The target is 2-C-methyl-D-erythritol 4-phosphate cytidylyltransferase (IspD) from Wigglesworthia glossinidia brevipalpis.

Target sequence: MINHPEIIVIFPAAGIGKRMGYKYPKQYIKIKNKTILEHSISLFIDKIYVKKILIAINKKDYWFNKLSILKNKKINIVIGGKSRTESVISALKFVSKVDWVLVHDAVRPCLHKNDLNKLLKVINISPFGAILAAPIYDTVKKSYGNFISHTIKRNKLWRALTPQLFNLKILINCLKIITSKGEIITDESSALEKCGYKLNLVHGRSDNIKITYPEDLNFANFFINNIKE

Starting antibody Fv, numbered sequentially along each chain: VH: QVQLVQSGAEVKKPGSSVKVSCKASGGTFSDYAMHWVRQAPGQGLEWIGYIIPIFGTAEYNQKFKDKATITADESTNTAYMELSSLRSEDTAVYYCAREGYESEGYLFDYWGQGTLVTVSS VL: DIQMTQSPSTLSASVGDRVTITCSASSSISDMHWYQQKPGKAPKLLIYAASSLESGVPARFSGSGSGTEFTLTISSLQPDDFATYYCQQYNDWPYTFGQGTKVEVK

Folding the sequences together gives this model.
Amino acid sequence: MINHPEIIVIFPAAGIGKRMGYKYPKQYIKIKNKTILEHSISLFIDKIYVKKILIAINKKDYWFNKLSILKNKKINIVIGGKSRTESVISALKFVSKVDWVLVHDAVRPCLHKNDLNKLLKVINISPFGAILAAPIYDTVKKSYGNFISHTIKRNKLWRALTPQLFNLKILINCLKIITSKGEIITDESSALEKCGYKLNLVHGRSDNIKITYPEDLNFANFFINNIKE
Amino acid sequence: QVQLVQSGAEVKKPGSSVKVSCKASGGTFSDYAMHWVRQAPGQGLEWIGYIIPIFGTAEYNQKFKDKATITADESTNTAYMELSSLRSEDTAVYYCAREGYESEGYLFDYWGQGTLVTVSS
Amino acid sequence: DIQMTQSPSTLSASVGDRVTITCSASSSISDMHWYQQKPGKAPKLLIYAASSLESGVPARFSGSGSGTEFTLTISSLQPDDFATYYCQQYNDWPYTFGQGTKVEVK
């Protein structure tokens, strides 16, 4: 029986995050007594339309089992793979009885509810899906070794953010095709692009940052305060 | 601290229609289900249907499918229920109730004060 | 539709009494709630998920049961507890309520 629209959310979290210099994966670094991972999940956990949350962790993950979020019945773990794509595919094996999935970075703790709501409204106008994205402010340069090759015209260029919303069946098929060709992708939307599907761009906030470098922790600490309440 | 405030009592003639409002404050509106429940005088509770505002589509108890139209306006955080072709048996108190999720399951966590709709000639 | 049948329909009791209300479902359910309603007021959630006490509800209220049989118990009735009580199944659409049990002064 189906009482509500049902969406499954996938968090690829199998990476180790060596760029941060910490002795454990960056998604387990704490900001305000909660891990970055927990902050990234928190917006989704209480949503009545979220049926399950699938978190793909490293098979040698020693930290996840200590998180209190495990007590929530919506939280399910899977063992991820060597790549982001393999981790998402591993999670997709446990997805059924829904038409739509969200994929969200485990290290984007600053998502605003209004951005998520805007993204989800695409269900009403697209059979394929959408991503959150933000415009590029800075001049973009292409390199050749250590030299500037040329400036890339930045109008109509966007930074891809997450969550990304996908039709379940289409995502599964596109990831199978990309994997069979041995192609490497950095986000799931590019799999659909390579298969010829048109995805919507949804203008998201620039403060939906991905924690990549140590200085991003200070930004995340500030931005998390702005999305509380 | 979530509050649901409904529009005031209505007296209507048979054959007319009424639109009851339910304004949410002190919490989120768009991503929760808003349900409508009625209670005729001296009777029990009867579920009418619901809407989740961000999806915009209402679902109905089959009994009320041709009687009620449920809508939502995200800009004002207000849900509406319109009852058409009113008959005397539609006399009831109509409640809105918000459905949320707790770790143990789904529940109606907040209720409006009710709106009495009286249908008389 | 899943039918919910409460027993008794009316219950006369005195302050201090142990009060038990039962609710039977027409098929097995795993999700049901109990509400209290006083005249002129909206229903108030007491128990969700059959046995979980809602915040702010006195500990004298408890819920139990599984499958098709569920029970609301008031361990020591207080003056504030004279009201009508409803069970509700939350398992399948459409959601349905029991017909109510009025607890009144003896």

All structures here, and every gain, loss or neutral effect, are estimated by computation rather than measured.

The first step, VH Glu99→Leu / VL Asp92→Ser / VL Trp93→Tyr, is predicted to stabilize the complex greatly and becomes the baseline. The starting antibody has no reliably modelled position, but now VH Leu99 rests on target Ile48 and VL Tyr93 on target Ile2. VL Ser92 makes no lasting contact. Covering these nonpolar loop residues plausibly helps, although no single replacement can be credited.

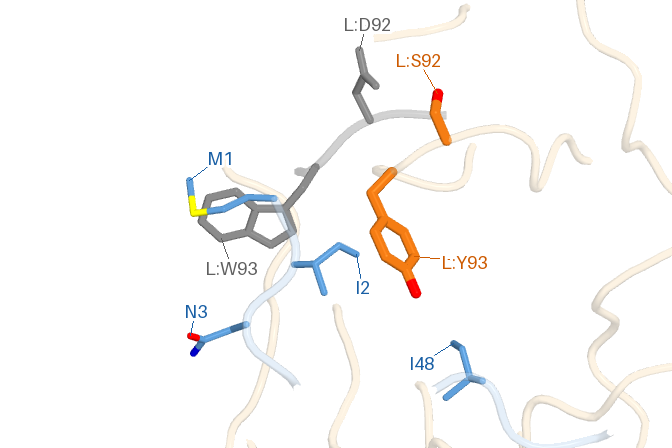
VL Trp93→Tyr / Asp92→Ser with target Met1, Ile2, Asn3 and Ile48; old side chains are gray, new ones orange and target residues blue. Here and below, any dashes link polar atoms that lie close in one sampled model; the text follows the consensus of the predictions, so the two can differ.

VH Met34→Ile / Thr57→Ile / Leu99→Glu is computed to be about neutral, so the baseline stands. VH Ile57 fits against target Asn3 and His4, which threonine only grazes, while VH position 34 stays out of contact. VH Glu99 still lies against target Ile48, so that contact does not require leucine. Hydrogen bonds to target Asn3, Lys47 and Asn72 disappear, perhaps offsetting the added packing.

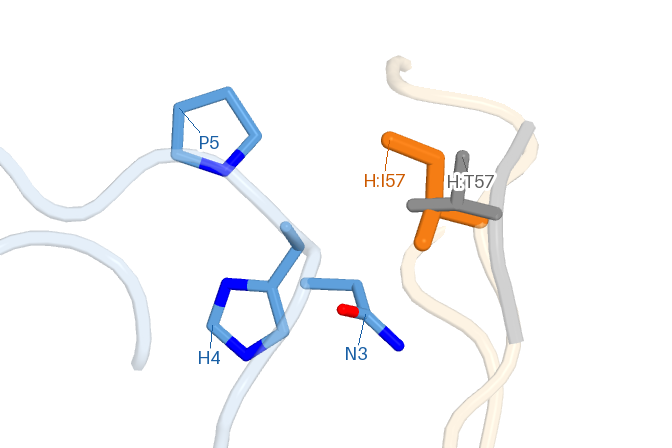
VH Thr57→Ile with target Asn3, His4 and Pro5.

VH Ile54→Tyr / Ala58→Tyr gives a large predicted loss and is dropped. In the baseline, VH Ile54 nestles among target Tyr49, Asn117, Leu120 and Lys121, and the VH Ala58 backbone hydrogen-bonds to target Asn3. The variant cannot be placed with confidence. An aromatic ring may be too bulky at either site.

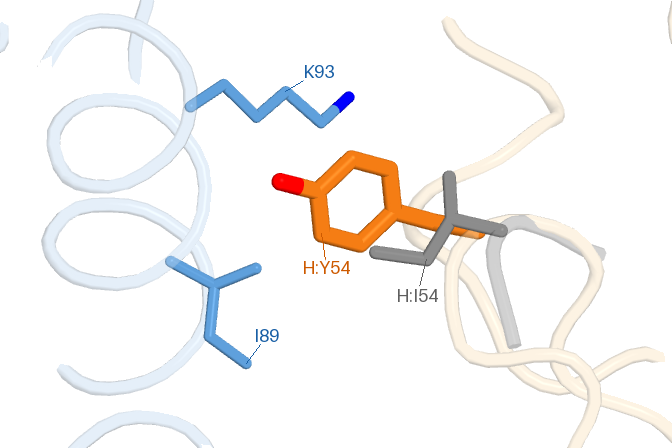
VH Ile54→Tyr with target Ile89 and Lys93, the old binder superimposed on the new pose.

VL Asp31→Tyr leaves predicted binding essentially unchanged and is not kept. A salt bridge to target Lys73 gives way to a glancing contact. Elsewhere, VH Phe55 gains contacts with target Leu120 and Asn124, while hydrogen bonds to target Asn3 and Asn72 are lost. The salt bridge appears dispensable, or at least readily compensated.

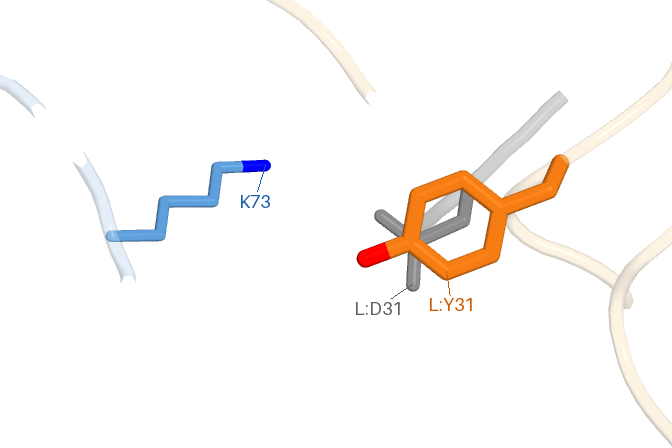
VL Asp31→Tyr with target Lys73.

VH Leu99→Gln / Glu104→Asp is predicted to boost binding strongly, and both replacements enter the baseline. VH Gln99 preserves the packing against target Ile48 and adds a hydrogen bond to the target Asp46 backbone, which a leucine side chain cannot make. VH Asp104 settles against target Asn72 and Lys73 and bonds to the latter's backbone, whereas the longer glutamate only brushes that lysine. Recognition of the loop backbones may explain the gain, though each replacement's share is unknown.

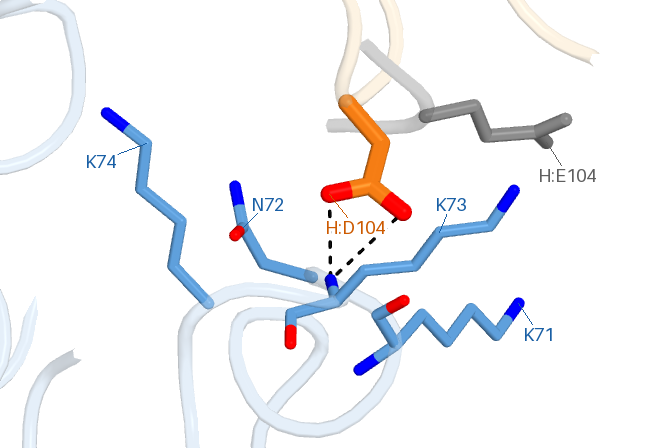
VH Glu104→Asp with target Lys71, Asn72, Lys73 and Lys74.

VH Ile52→Tyr / Glu59→Ser is computed to be highly unfavorable and is discarded. VH Ile52 normally sits among target His4, Ile48 and Tyr49. VH Glu59 lies along target Ile2, Asn3 and His4, bonding to the backbone of the last two. No dependable arrangement remains after the change, possibly because tyrosine crowds its site, serine falls short of its partners, or both.

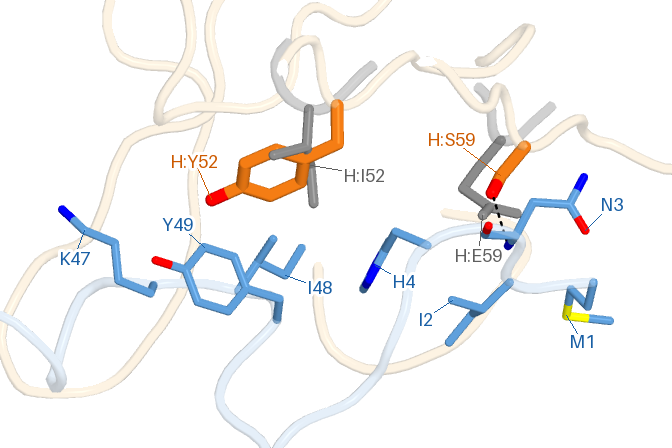
VH Ile52→Tyr / Glu59→Ser with target Met1 to His4 and Lys47 to Tyr49.

VH Gly105→Glu is predicted to destabilize the complex, so glycine stays. Where glycine has no persistent contact, glutamate forms a salt bridge with target Lys73. However, the hydrogen bonds from VH Gln99 to target Asp46 and from VH Tyr32 to target Lys113 are lost, as is VL Tyr93 packing against target Ile2. The loop may need glycine's conformational freedom more than an extra ion pair.

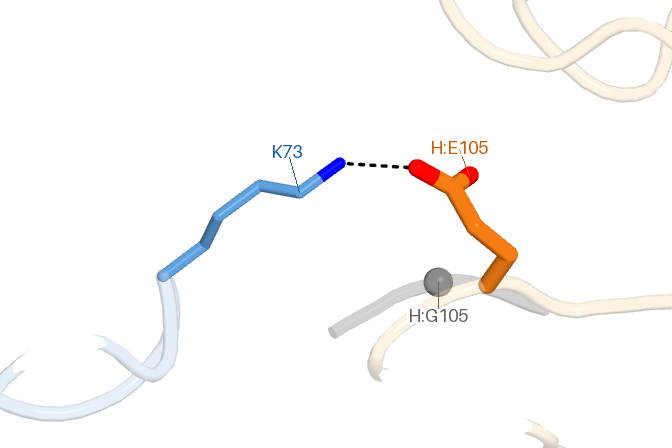
VH Gly105→Glu with target Lys73.

The step VH Thr28→Pro / Ile54→Leu / Asp104→Ser has little computed effect and is not adopted. VH Pro28 forfeits threonine's hydrogen bond to target Lys113, while VH Leu54 keeps isoleucine's neighbors. VH Ser104 still meets target Asn72 and Lys73, but without the backbone hydrogen bond. Small opposing effects could be hidden in this result.

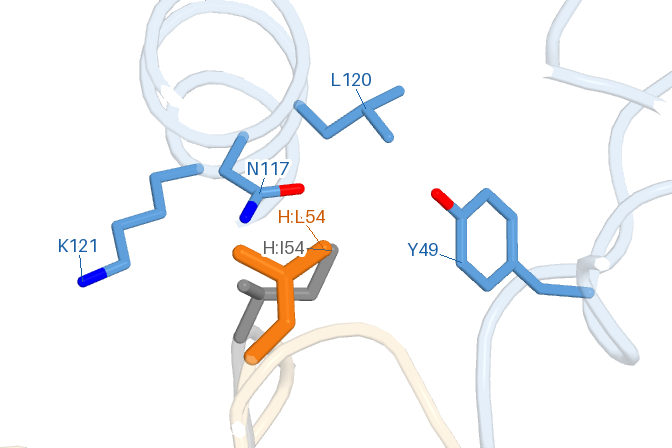
VH Ile54→Leu with target Tyr49, Asn117, Leu120 and Lys121.

Made alone, VH Asp104→Ser yields a slight predicted gain and joins the baseline. Serine gives up the packing against target Asn72, but here retains both the contact with target Lys73 and the bond to its backbone. A small hydrogen-bonding group seems sufficient, with no negative charge needed despite the neighboring lysine.

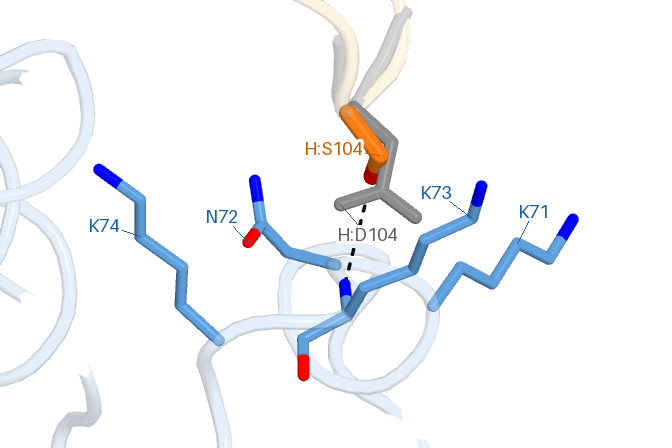
VH Asp104→Ser with target Lys71, Asn72, Lys73 and Lys74.

VH Ile54→Leu / Thr57→Ile / Gly100→Ser is predicted to diminish binding and is set aside. VH Leu54 keeps the same partners, VH Ile57 packs more closely against target Asn3 and His4, and VH Ser100, like glycine, has no stable contact. Hydrogen bonds from VH Gln99 and Tyr106 to the backbone of target Asp46 and Lys47 vanish. Removing the glycine may distort their loop, but this step does not isolate that effect.

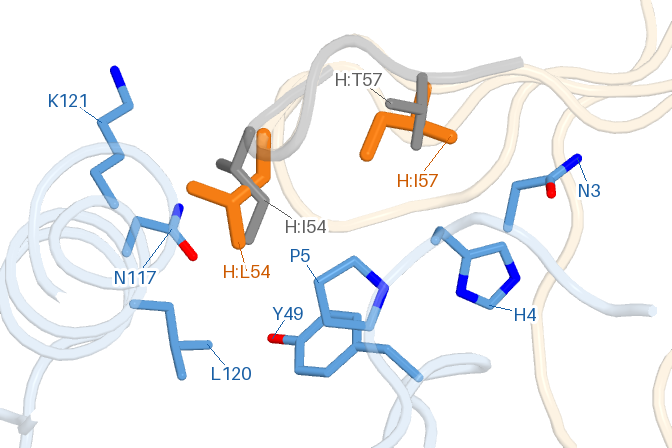
VH Ile54→Leu / Thr57→Ile with target Asn3 to Pro5, Tyr49, Asn117, Leu120 and Lys121.

With VH Gln99→Tyr, the predicted loss is large, and the baseline keeps glutamine. The amide that bonds to the target Asp46 backbone is removed, and the antibody no longer docks convincingly. Since leucine supports a defined complex without that bond, the size and rigidity of the ring are probably part of the problem.

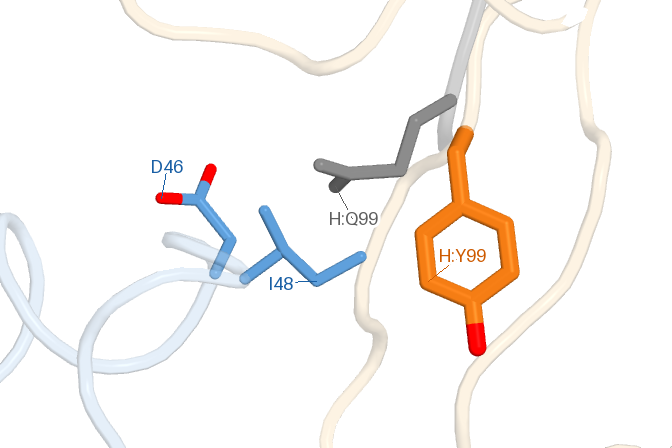
VH Gln99→Tyr with target Asp46 and Ile48.

VH Ser30→Asn / Gln99→Glu / Ser104→Glu is predicted to destabilize the complex severely and is rejected. The antibody shifts on the target. VH Glu99 lies against target Ile48 but loses the bond to the Asp46 backbone, plausibly because a carboxylate cannot donate a hydrogen bond. VH Glu104 exchanges the backbone bond at target Lys73 for a salt bridge. VH Asn30, like the serine before it, only skims the surface.

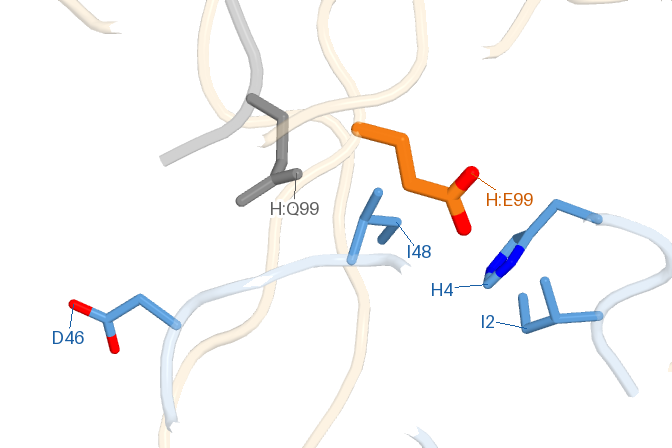
VH Gln99→Glu with target Ile2, His4, Asp46 and Ile48.

VH Ile54→Leu / Ser103→Gly is computed to be slightly favorable, and both are carried forward. VH Leu54 contacts target Tyr49, Asn117, Leu120 and Lys121 just as isoleucine does, and neither residue at VH position 103 steadily engages the target. VH Thr57 gains packing against target His4, but the contacts offer no clear explanation.

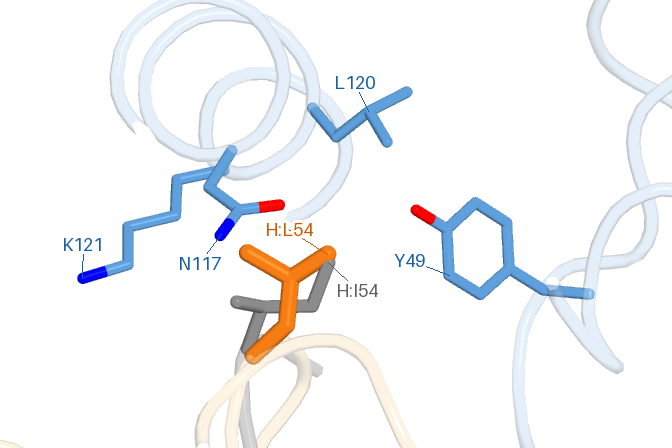
VH Ile54→Leu with target Tyr49, Asn117, Leu120 and Lys121.

VH Tyr101→Leu is predicted to diminish binding sharply and is not retained. Tyrosine spans target Asp46, Asn72 and Lys74 and hydrogen-bonds to Asn72, whereas leucine scarcely reaches Asp46. This single replacement suggests that bridging the two target loops takes the reach of the ring and its hydroxyl, beyond hydrophobicity alone.

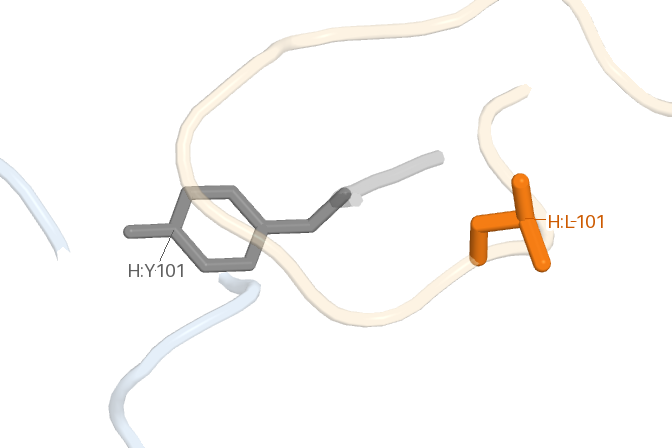
VH Tyr101→Leu, with the old binder superimposed on the new pose and no target residue near enough to draw.

The best design overall carries VH Ile54→Leu / Glu99→Gln / Ser103→Gly / Glu104→Ser and VL Asp92→Ser / Trp93→Tyr. It shows a large predicted gain over the start, with a confidently modelled interface.

Final sequence: VH: QVQLVQSGAEVKKPGSSVKVSCKASGGTFSDYAMHWVRQAPGQGLEWIGYIIPLFGTAEYNQKFKDKATITADESTNTAYMELSSLRSEDTAVYYCARQGYEGSGYLFDYWGQGTLVTVSS VL: DIQMTQSPSTLSASVGDRVTITCSASSSISDMHWYQQKPGKAPKLLIYAASSLESGVPARFSGSGSGTEFTLTISSLQPDDFATYYCQQYNSYPYTFGQGTKVEVK

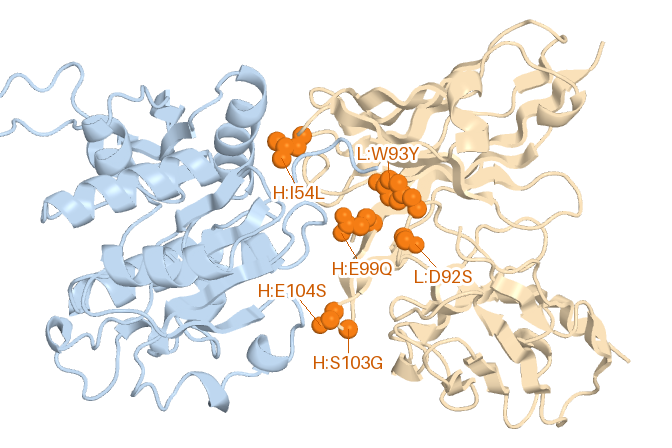
The final complex, with the target pale blue, the binder pale orange and side chains that differ from the start as orange spheres.

The predictions favor a binder that grips this target's loops mainly through VH, often at their backbone. They prefer an amide at VH 99 for target Asp46, tyrosine at VH 101 between target Asp46 and Asn72, and a small polar residue at VH 104 for target Lys73. The favored design also keeps VH Tyr106 bonded to target Lys47 and Lys74, and VH Glu59 along target Ile2 to His4. Nonpolar packing comes from VH Ile52 and VL Tyr90 at target Ile48, and from VH Phe55 with leucine or isoleucine at VH 54 around target Tyr49 and Leu120.

The predictions disfavor tyrosine at VH 99, leucine at VH 101 and glutamate at VH 105. Tyrosines at VH 52, 54 and 58 and serines at VH 59 and 100 are suspect, though tested only in combination. Neither step that adds a salt bridge to target Lys73 improves predicted binding, so preserving the hydrogen bonds to the loops appears more valuable than matching that lysine's charge.